# A nanobody against a HEPN domain protein, substitution by substitution

We begin with a nanobody of 124 residues, seated on a patch of helices and loops in its target, a HEPN domain-containing protein from Thermoprotei.

Here is the target: MIREEALDWLEGALVDLNEAKEAFKRGSYHLAVFLSHQAVEKALKAYIIGFKRVRPPRSHDLLELLHVAGLELEVSDVELLTELSPYYVIARYPNAGLRKPWREIAEGTARRFLSIAEKVVHLVKQMFNHSS

And here is the starting nanobody: QVQLQESGGGLVQAGESLRLSCAASGGTSSINTMGWFRQAPGKEREFVASILVKSGKTYAMDFVKGRFTISRDNSKNTLYLQMNSLKPEDTAVYYCAASVVRYYPLRADGYDYWGQGTQVTVSS

Here is the predicted structure of the unmutated complex.
């Protein structure tokens, strides 16, 4: 059912968000950022399925997903999502995809990305809670 | 307050190109999103394309993808719409719009400031 599928995506977003928080606490900032991206992606897909009633794009581009979802945000939050959007790939080796990815993500940067992921996931969750 | 002035409209033959400009003035450092809308006679105003000022990320509707390109010159506070391969269906008044805080680019009510519009007429 469409509602069950949407809720499955939302549950996946909540799991990824919790794992992002734990990775952040451990200082694993690259992992925290990757999981923050995944949490936002899944939350937006949940909203698209549950409220727009259309197939979400097969995209990892958070801005494209946001446009399809049609959620109103502040522009400063959207600019942060555009900065987060390239992090859908987790590097397993030091030079894969990003030059020294474990050294390029400062705590403050990871905190900002985690914060926006929490905000988006929470917004979507509230929409499901207030759905009638 | 932000003021927007479009220019570059006119009459062209199908298949030709036009470049619209939108000069922004007054308080322009507060602008975070700009966009183009159009309104054909008897139709509602419709979204064409938008750009995020800080990142430069763009979004355009499918009916113009590959033909229209939105861009912005930050040093001149000027938004552009390059329109290639124009069709009679593109005939409309084209409006420049800007938003300060909200990001809701597909809807006219997501924009705080508007220009007066410039007429584009494409003959067959």
């Amino acid at each position: 059912m469409i509602r069950e599928e949407a809720l499955d995506w939302l549950e996946g977003a909540l799991v990824d968000l919790n794992e992002a928080k734990e990775a952040f606490k451990r200082g694993s900032y690259h992992l925290a950022v990757f999981l923050s991206h995944q949490a936002v992606e899944k939350a937006l897909k949940a909203y698209i399925i549950g409220f727009k009633r259309v197939r979400p794009p097969r995209s990892h581009d958070l801005l494209e997903l946001l446009h399809v979802a049609g959620l109103e945000l502040e522009v400063s939050d959207v600019e942060l999502l555009t900065e987060l959007s390239p992090y859908y790939v987790i590097a397993r080796y030091p030079n894969a995809g990003l030059r020294k990815p474990w050294r390029e993500i400062a705590e403050g940067t990871a905190r900002r990305f985690l914060s926006i992921a929490e905000k988006v996931v929470h917004l979507v969750k509230q929409m499901f809670n207030h759905s009638s | 307050q932000v003021q927007l002035q479009e220019s570059g409209g006119g009459l062209v033959q199908a298949g030709e190109s036009l470049r619209l400009s939108c000069a922004a003035s007054g308080g322009t450092s507060s602008i975070n999103t700009m966009g183009w809308f159009r309104q054909a006679p008897g139709k509602e105003r419709e979204f064409v394309a938008s750009i995020l000022v800080k990142s430069g990320k763009t979004y355009a509707m499918d009916f113009v993808k590959g033909r229209f390109t939105i861009s912005r010159d930050n040093s001149k506070n000027t938004l552009y719409l390059q329109m290639n391969s124009l069709k009679p269906e593109d005939t409309a008044v084209y409006y420049c719009a800007a938003s300060v805080v909200r990001y809701y680019p597909l809807r006219a009510d997501g924009y705080d400031y508007w220009g007066q519009g410039t007429q584009v007429t494409v003959s067959s």

Every structure and every verdict on binding comes from computation, not measurement. Residues are numbered sequentially along each chain, without an antibody numbering scheme.

The nanobody's CDR3 loop lays Tyr103 among the target's Leu63, Leu66, His67, Val75 and Val78. From CDR2, Lys54 and Ser55 hydrogen-bond to the target's Glu79, while Asn32 of CDR1 rests on the target's Val75. This design is our first running best, and each mutant is made from whichever design holds that place.

## Leu106→Asn

The binder's Leu106, in CDR3, only grazes the target's His67. The predicted consequence of making it asparagine is strengthened binding, and the substitution is carried forward.

Asn106 hydrogen-bonds to both the backbone and the side chain of His67. Elsewhere, the binder's Phe47, Tyr59 and Pro105 gain contact with the target's His67, Glu64 and Leu66, respectively. The amide probably helps by engaging polar groups that leucine cannot.

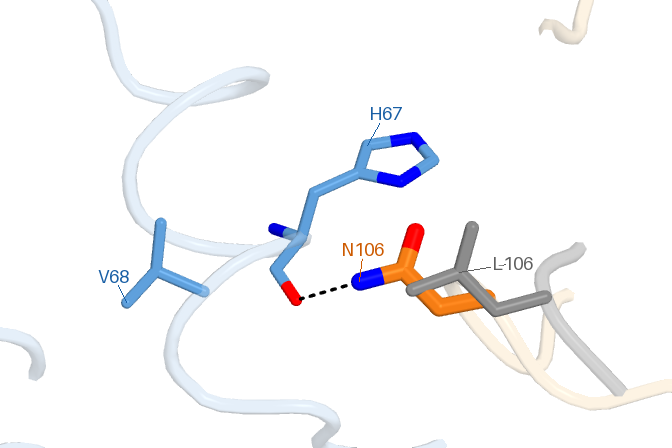
Leu106→Asn beside the target's His67 and Val68, with the old side chain gray, the new one orange and target residues blue. Each close-up shows one of several predicted models, with close polar atoms joined by dashes; the description keeps to bonds found in a majority of the models.

## Ser55→Tyr

In CDR2, Ser55 hydrogen-bonds to the target's Glu79 through its backbone and its hydroxyl. The tyrosine mutant is classified, by prediction, as strongly affinity-reducing, so serine stays.

No reliable bound arrangement emerges. Tyrosine also has a hydroxyl, but holds it much farther out, likely too far to take over serine's bond.

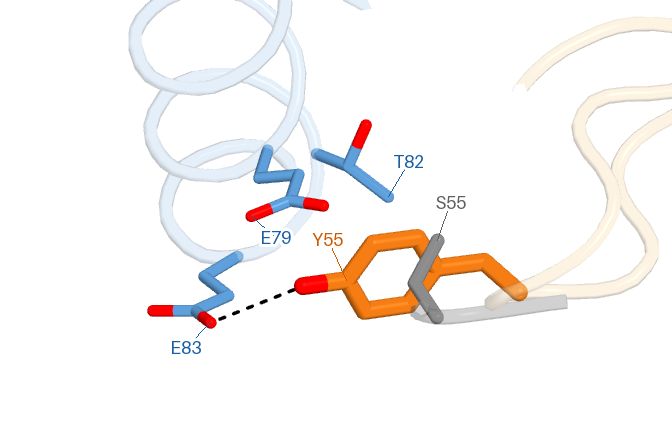
Ser55→Tyr with the target's Glu79, Thr82 and Glu83.

## Tyr103→Ile

Besides its nonpolar contacts, the binder's Tyr103 hydrogen-bonds to the target's His67 and pairs backbone to backbone with the target's Leu73. For modelled binding, isoleucine here is very harmful, and the running best stands.

The mutant cannot be placed with confidence. Isoleucine is hydrophobic, but presumably cannot match the ring's broad coverage, and it has no hydroxyl to offer His67.

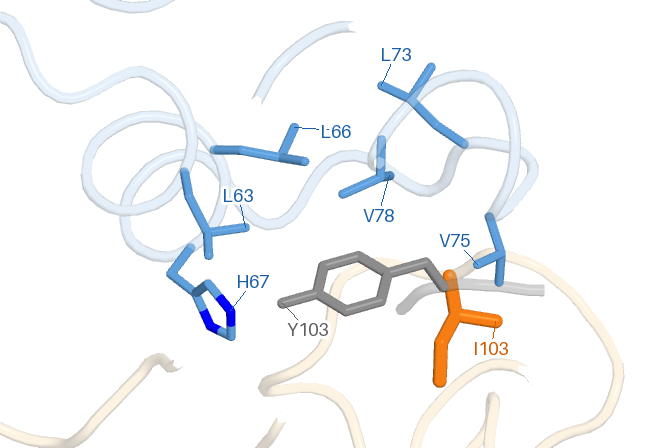
Tyr103→Ile, laid onto the earlier design's pose, among the target's Leu63, Leu66, His67, Val75 and Val78.

## Tyr103→Asp

Now the same tyrosine, lying against the target's leucines, valines and His67, becomes aspartate. Edited this way, the binder is expected to bind far less strongly, so Tyr103 remains.

We have no trustworthy complex to inspect. A short, charged side chain would probably leave this largely nonpolar surface uncovered and be costly to bury.

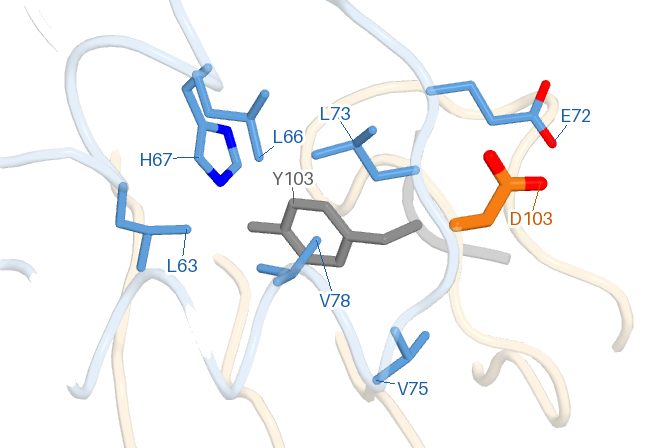
Tyr103→Asp, superimposed on the earlier design's pose, near the target's Leu63, Leu66, His67, Glu72 and Val75.

## Thr33→Lys

Over in CDR1, Thr33 just brushes the target's Val75. Introduced here, lysine is a major setback for predicted binding and is dropped.

How this mutant sits is unresolved. A long, charged chain may simply fit poorly next to a nonpolar valine.

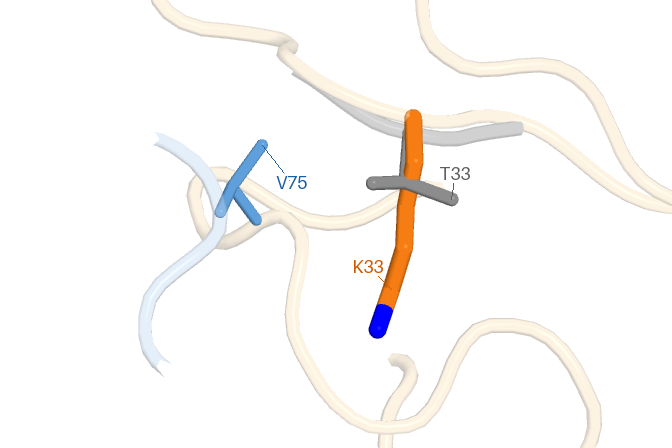
Thr33→Lys, laid onto the earlier design's pose, beside the target's Val75.

## Leu52→Ala

Leu52 of CDR2 leans against the target's Leu63, Val78 and Glu79. The alanine mutant shows greatly reduced computed binding, so we keep leucine.

No dependable pose is found. Trimming the side chain to a methyl group likely leaves a gap beside the surface that the binder's Tyr103 covers.

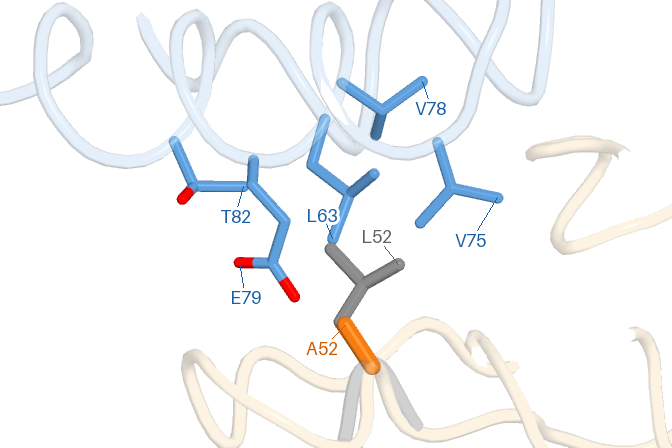
Leu52→Ala, superimposed on the earlier design's pose, with the target's Leu63, Val78 and Glu79.

## Lys54→Thr

The binder's Lys54 lies against the target's Glu79 and gives it a backbone hydrogen bond. The predicted consequence of threonine here is much weaker binding, leaving the running best unchanged.

The bound geometry is uncertain. Threonine could in principle keep the backbone bond, so the loss may reflect lysine's reach, its positive charge near glutamate, or a change in loop shape.

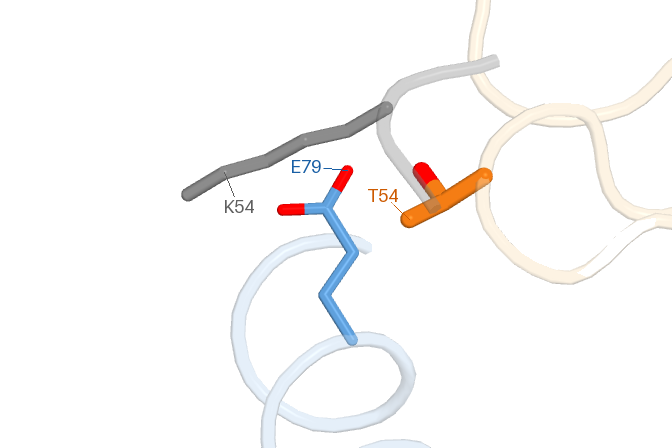
Lys54→Thr next to the target's Glu79.

## Lys57→Arg

In the running best, Lys57 of CDR2 touches the target's Thr82. The arginine mutant is classified as affinity-enhancing in the prediction and becomes the new running best.

Arg57 keeps that contact, rests on the target's Leu63 and forms a salt bridge with its Asp61. Arginine's longer reach and broad, flat tip plausibly account for the gain. Other contacts shift too: the binder's Val101 meets the target's Glu74, while the binder's Phe47, Tyr59 and Arg102 let go of the target's His67, Glu64 and Glu72, respectively.

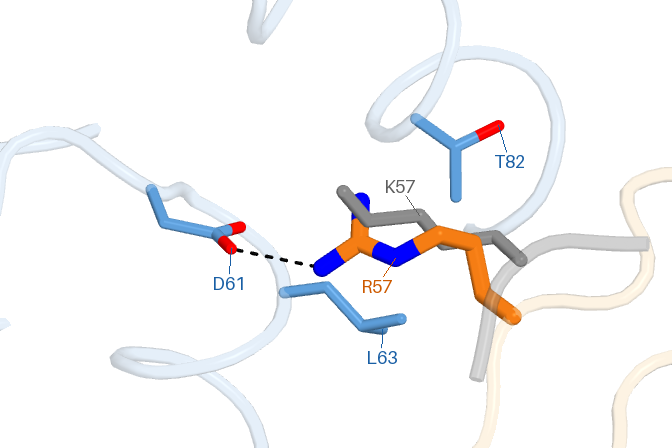
Lys57→Arg with the target's Asp61, Leu63 and Thr82.

## Arg57→Asn

Now that arginine, spanning the target's Asp61, Leu63 and Thr82, becomes asparagine. For predicted binding this is very harmful, and Arg57 stays.

The mutant has no convincing placement. Short and neutral, asparagine cannot form a salt bridge and probably falls short of the surface that arginine covers.

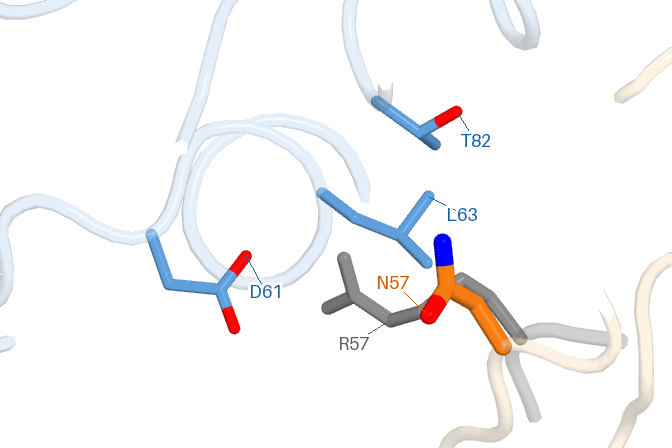
Arg57→Asn with the target's Asp61, Leu63 and Thr82.

## Tyr59→Phe

Tyr59 of CDR2 rests on the target's His67, and phenylalanine removes only its hydroxyl. With this substitution, the nanobody is expected to bind much less strongly, so tyrosine is retained.

No clear pose emerges, and the earlier contacts do not explain the loss, since they show no hydrogen bond from that hydroxyl to the target.

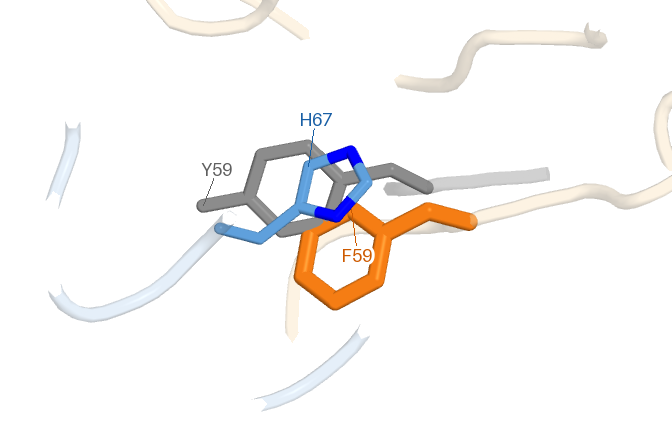
Tyr59→Phe beside the target's His67.

## Tyr104→Ser

Back in CDR3, Tyr104 lies against the target's Glu72. Introduced here, serine is an improvement for modelled binding and joins the running best.

Ser104 still touches Glu72 and now hydrogen-bonds to it. The binder's Phe47, Tyr59 and Arg102 regain the contacts lost when Arg57 arrived, and its Val101 leaves the target's Glu74. A hydroxyl held close to the backbone seems to suit Glu72 better than a large ring.

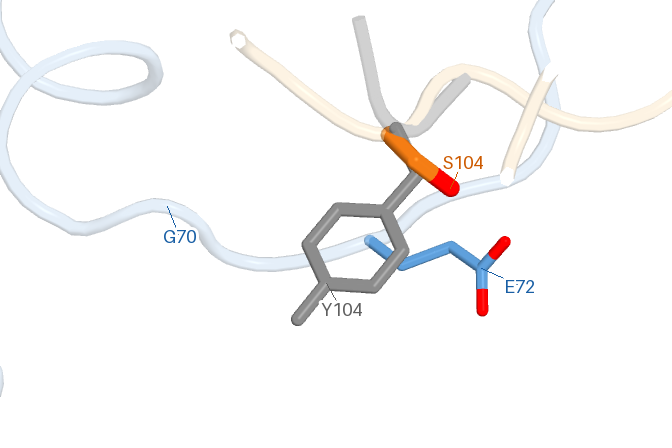
Tyr104→Ser near the target's Gly70 and Glu72.

## Tyr59→Asp

The binder's Tyr59 now touches the target's Glu64 as well as His67. The aspartate mutant shows sharply reduced predicted binding and is set aside.

Its position on the target is uncertain. Repulsion from Glu64 could contribute, but neutral phenylalanine also fares badly, which suggests that the ring and hydroxyl are needed together.

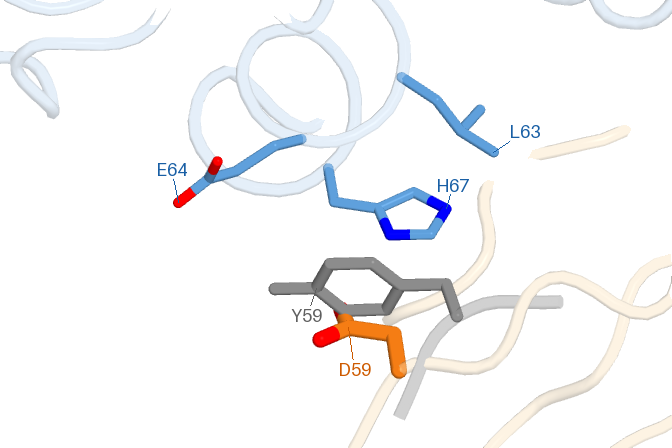
Tyr59→Asp with the target's Leu63, Glu64 and His67.

## Tyr103→Ile, alongside Arg57 and Ser104

This substitution returns in a binder that now carries Arg57 and Ser104. Tyr103 still covers the same nonpolar patch and bonds to the target's His67 and Leu73. The computed consequence is greatly weakened binding, and the running best holds.

Again there is no credible pose. The intervening gains apparently cannot make up for losing this tyrosine.

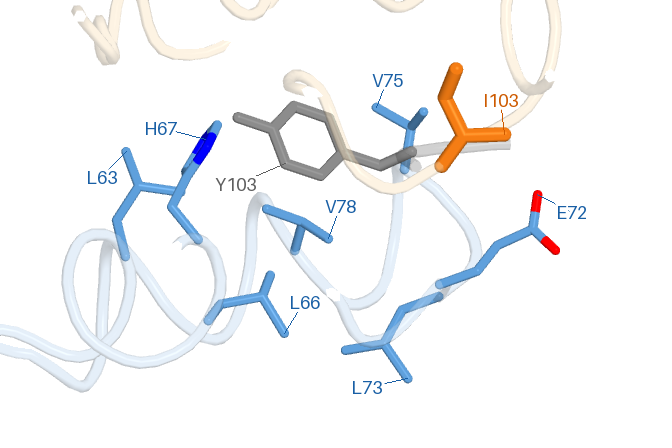
Tyr103→Ile, laid onto the earlier design's pose, among the target's Leu63, Leu66, His67, Leu73, Val75 and Val78.

## Thr33→Val

The binder's Thr33 still only skims the target's Val75, and valine swaps its hydroxyl for a methyl group. This mutant is predicted to be affinity-enhancing, and we carry it forward.

Val33 now sits against Val75. Taken with the lysine result, this suggests that the position prefers a compact, nonpolar side chain.

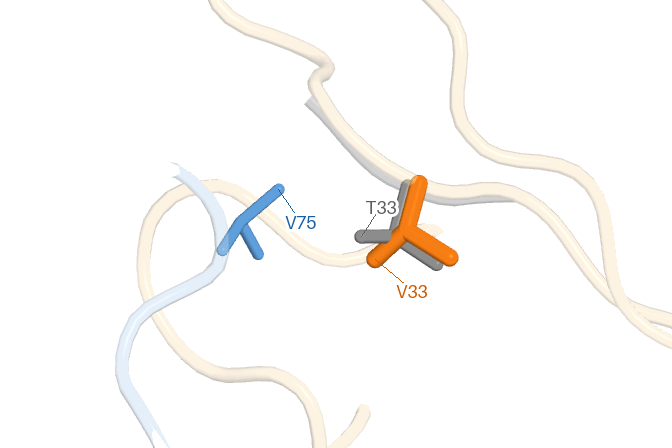
Thr33→Val beside the target's Val75.

## Arg57→Tyr

By now the binder's Arg57 touches the target's Leu63 and Thr82 but no longer shows the salt bridge to Asp61. For predicted binding, tyrosine here is harmful, so arginine stays.

Tyr57 keeps those contacts and adds the target's His67. However, the binder's Phe47, Tyr59 and Tyr103 lose touch with the target's His67, Glu64 and Leu63, respectively. The rigid ring may crowd its neighbours where a long, flexible chain fits among them.

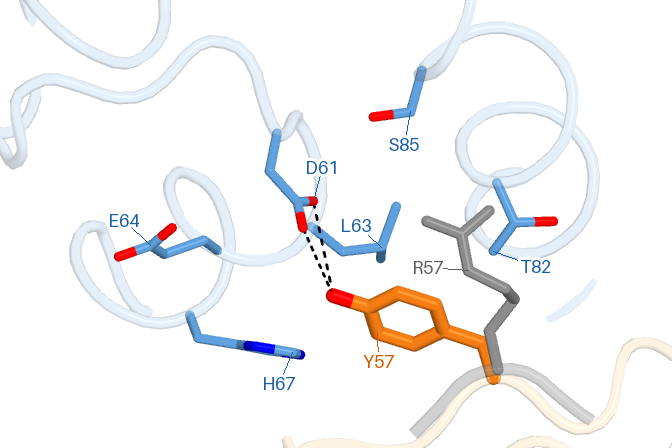
Arg57→Tyr with the target's Asp61, Leu63, Glu64, His67 and Thr82.

## Thr33→Val, Lys57→Arg, Tyr104→Ser and Leu106→Asn together

The overall best design carries these four substitutions. It is predicted to bind far better than the starting nanobody, and its interface is modelled with confidence.

Here is its sequence: QVQLQESGGGLVQAGESLRLSCAASGGTSSINVMGWFRQAPGKEREFVASILVKSGRTYAMDFVKGRFTISRDNSKNTLYLQMNSLKPEDTAVYYCAASVVRYSPNRADGYDYWGQGTQVTVSS

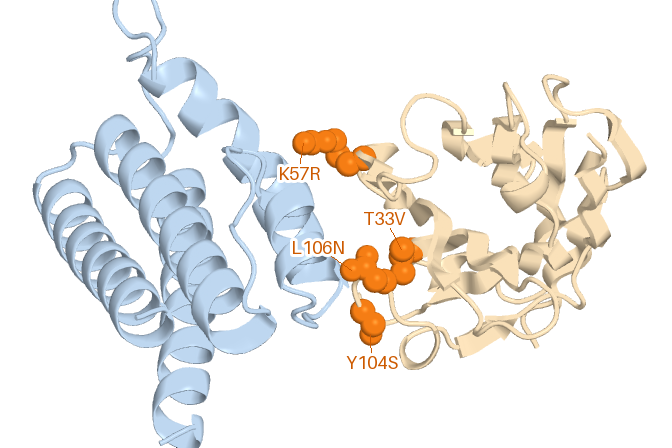
The whole final complex, with the target pale blue, the binder pale orange and the side chains that differ from the start as orange spheres.

So what does this target want from a binder? At the centre, the predictions favor tyrosine at binder position 103, covering the target's Leu63, Leu66, Val75 and Val78 and hydrogen-bonding to its His67. Backbone bonds from the binder's Val101 and Tyr103 to the target's Val75 and Leu73 accompany it. Nearby, they favor nonpolar binder side chains of the appropriate size: leucine at 52 and valine at 33.

Around that centre, they favor short hydrogen-bonding residues, with the binder's Ser55, Ser104 and Asn106 facing the target's Glu79, Glu72 and His67, respectively. In CDR2 they also prefer long, positive side chains, lysine at 54 and arginine at 57, and a complete tyrosine at 59.

They argue against shrinking binder positions 52, 54, 57, 59 or 103, putting charge beside the nonpolar patch at 33 or 103, and adding a bulky ring at 55 or 57.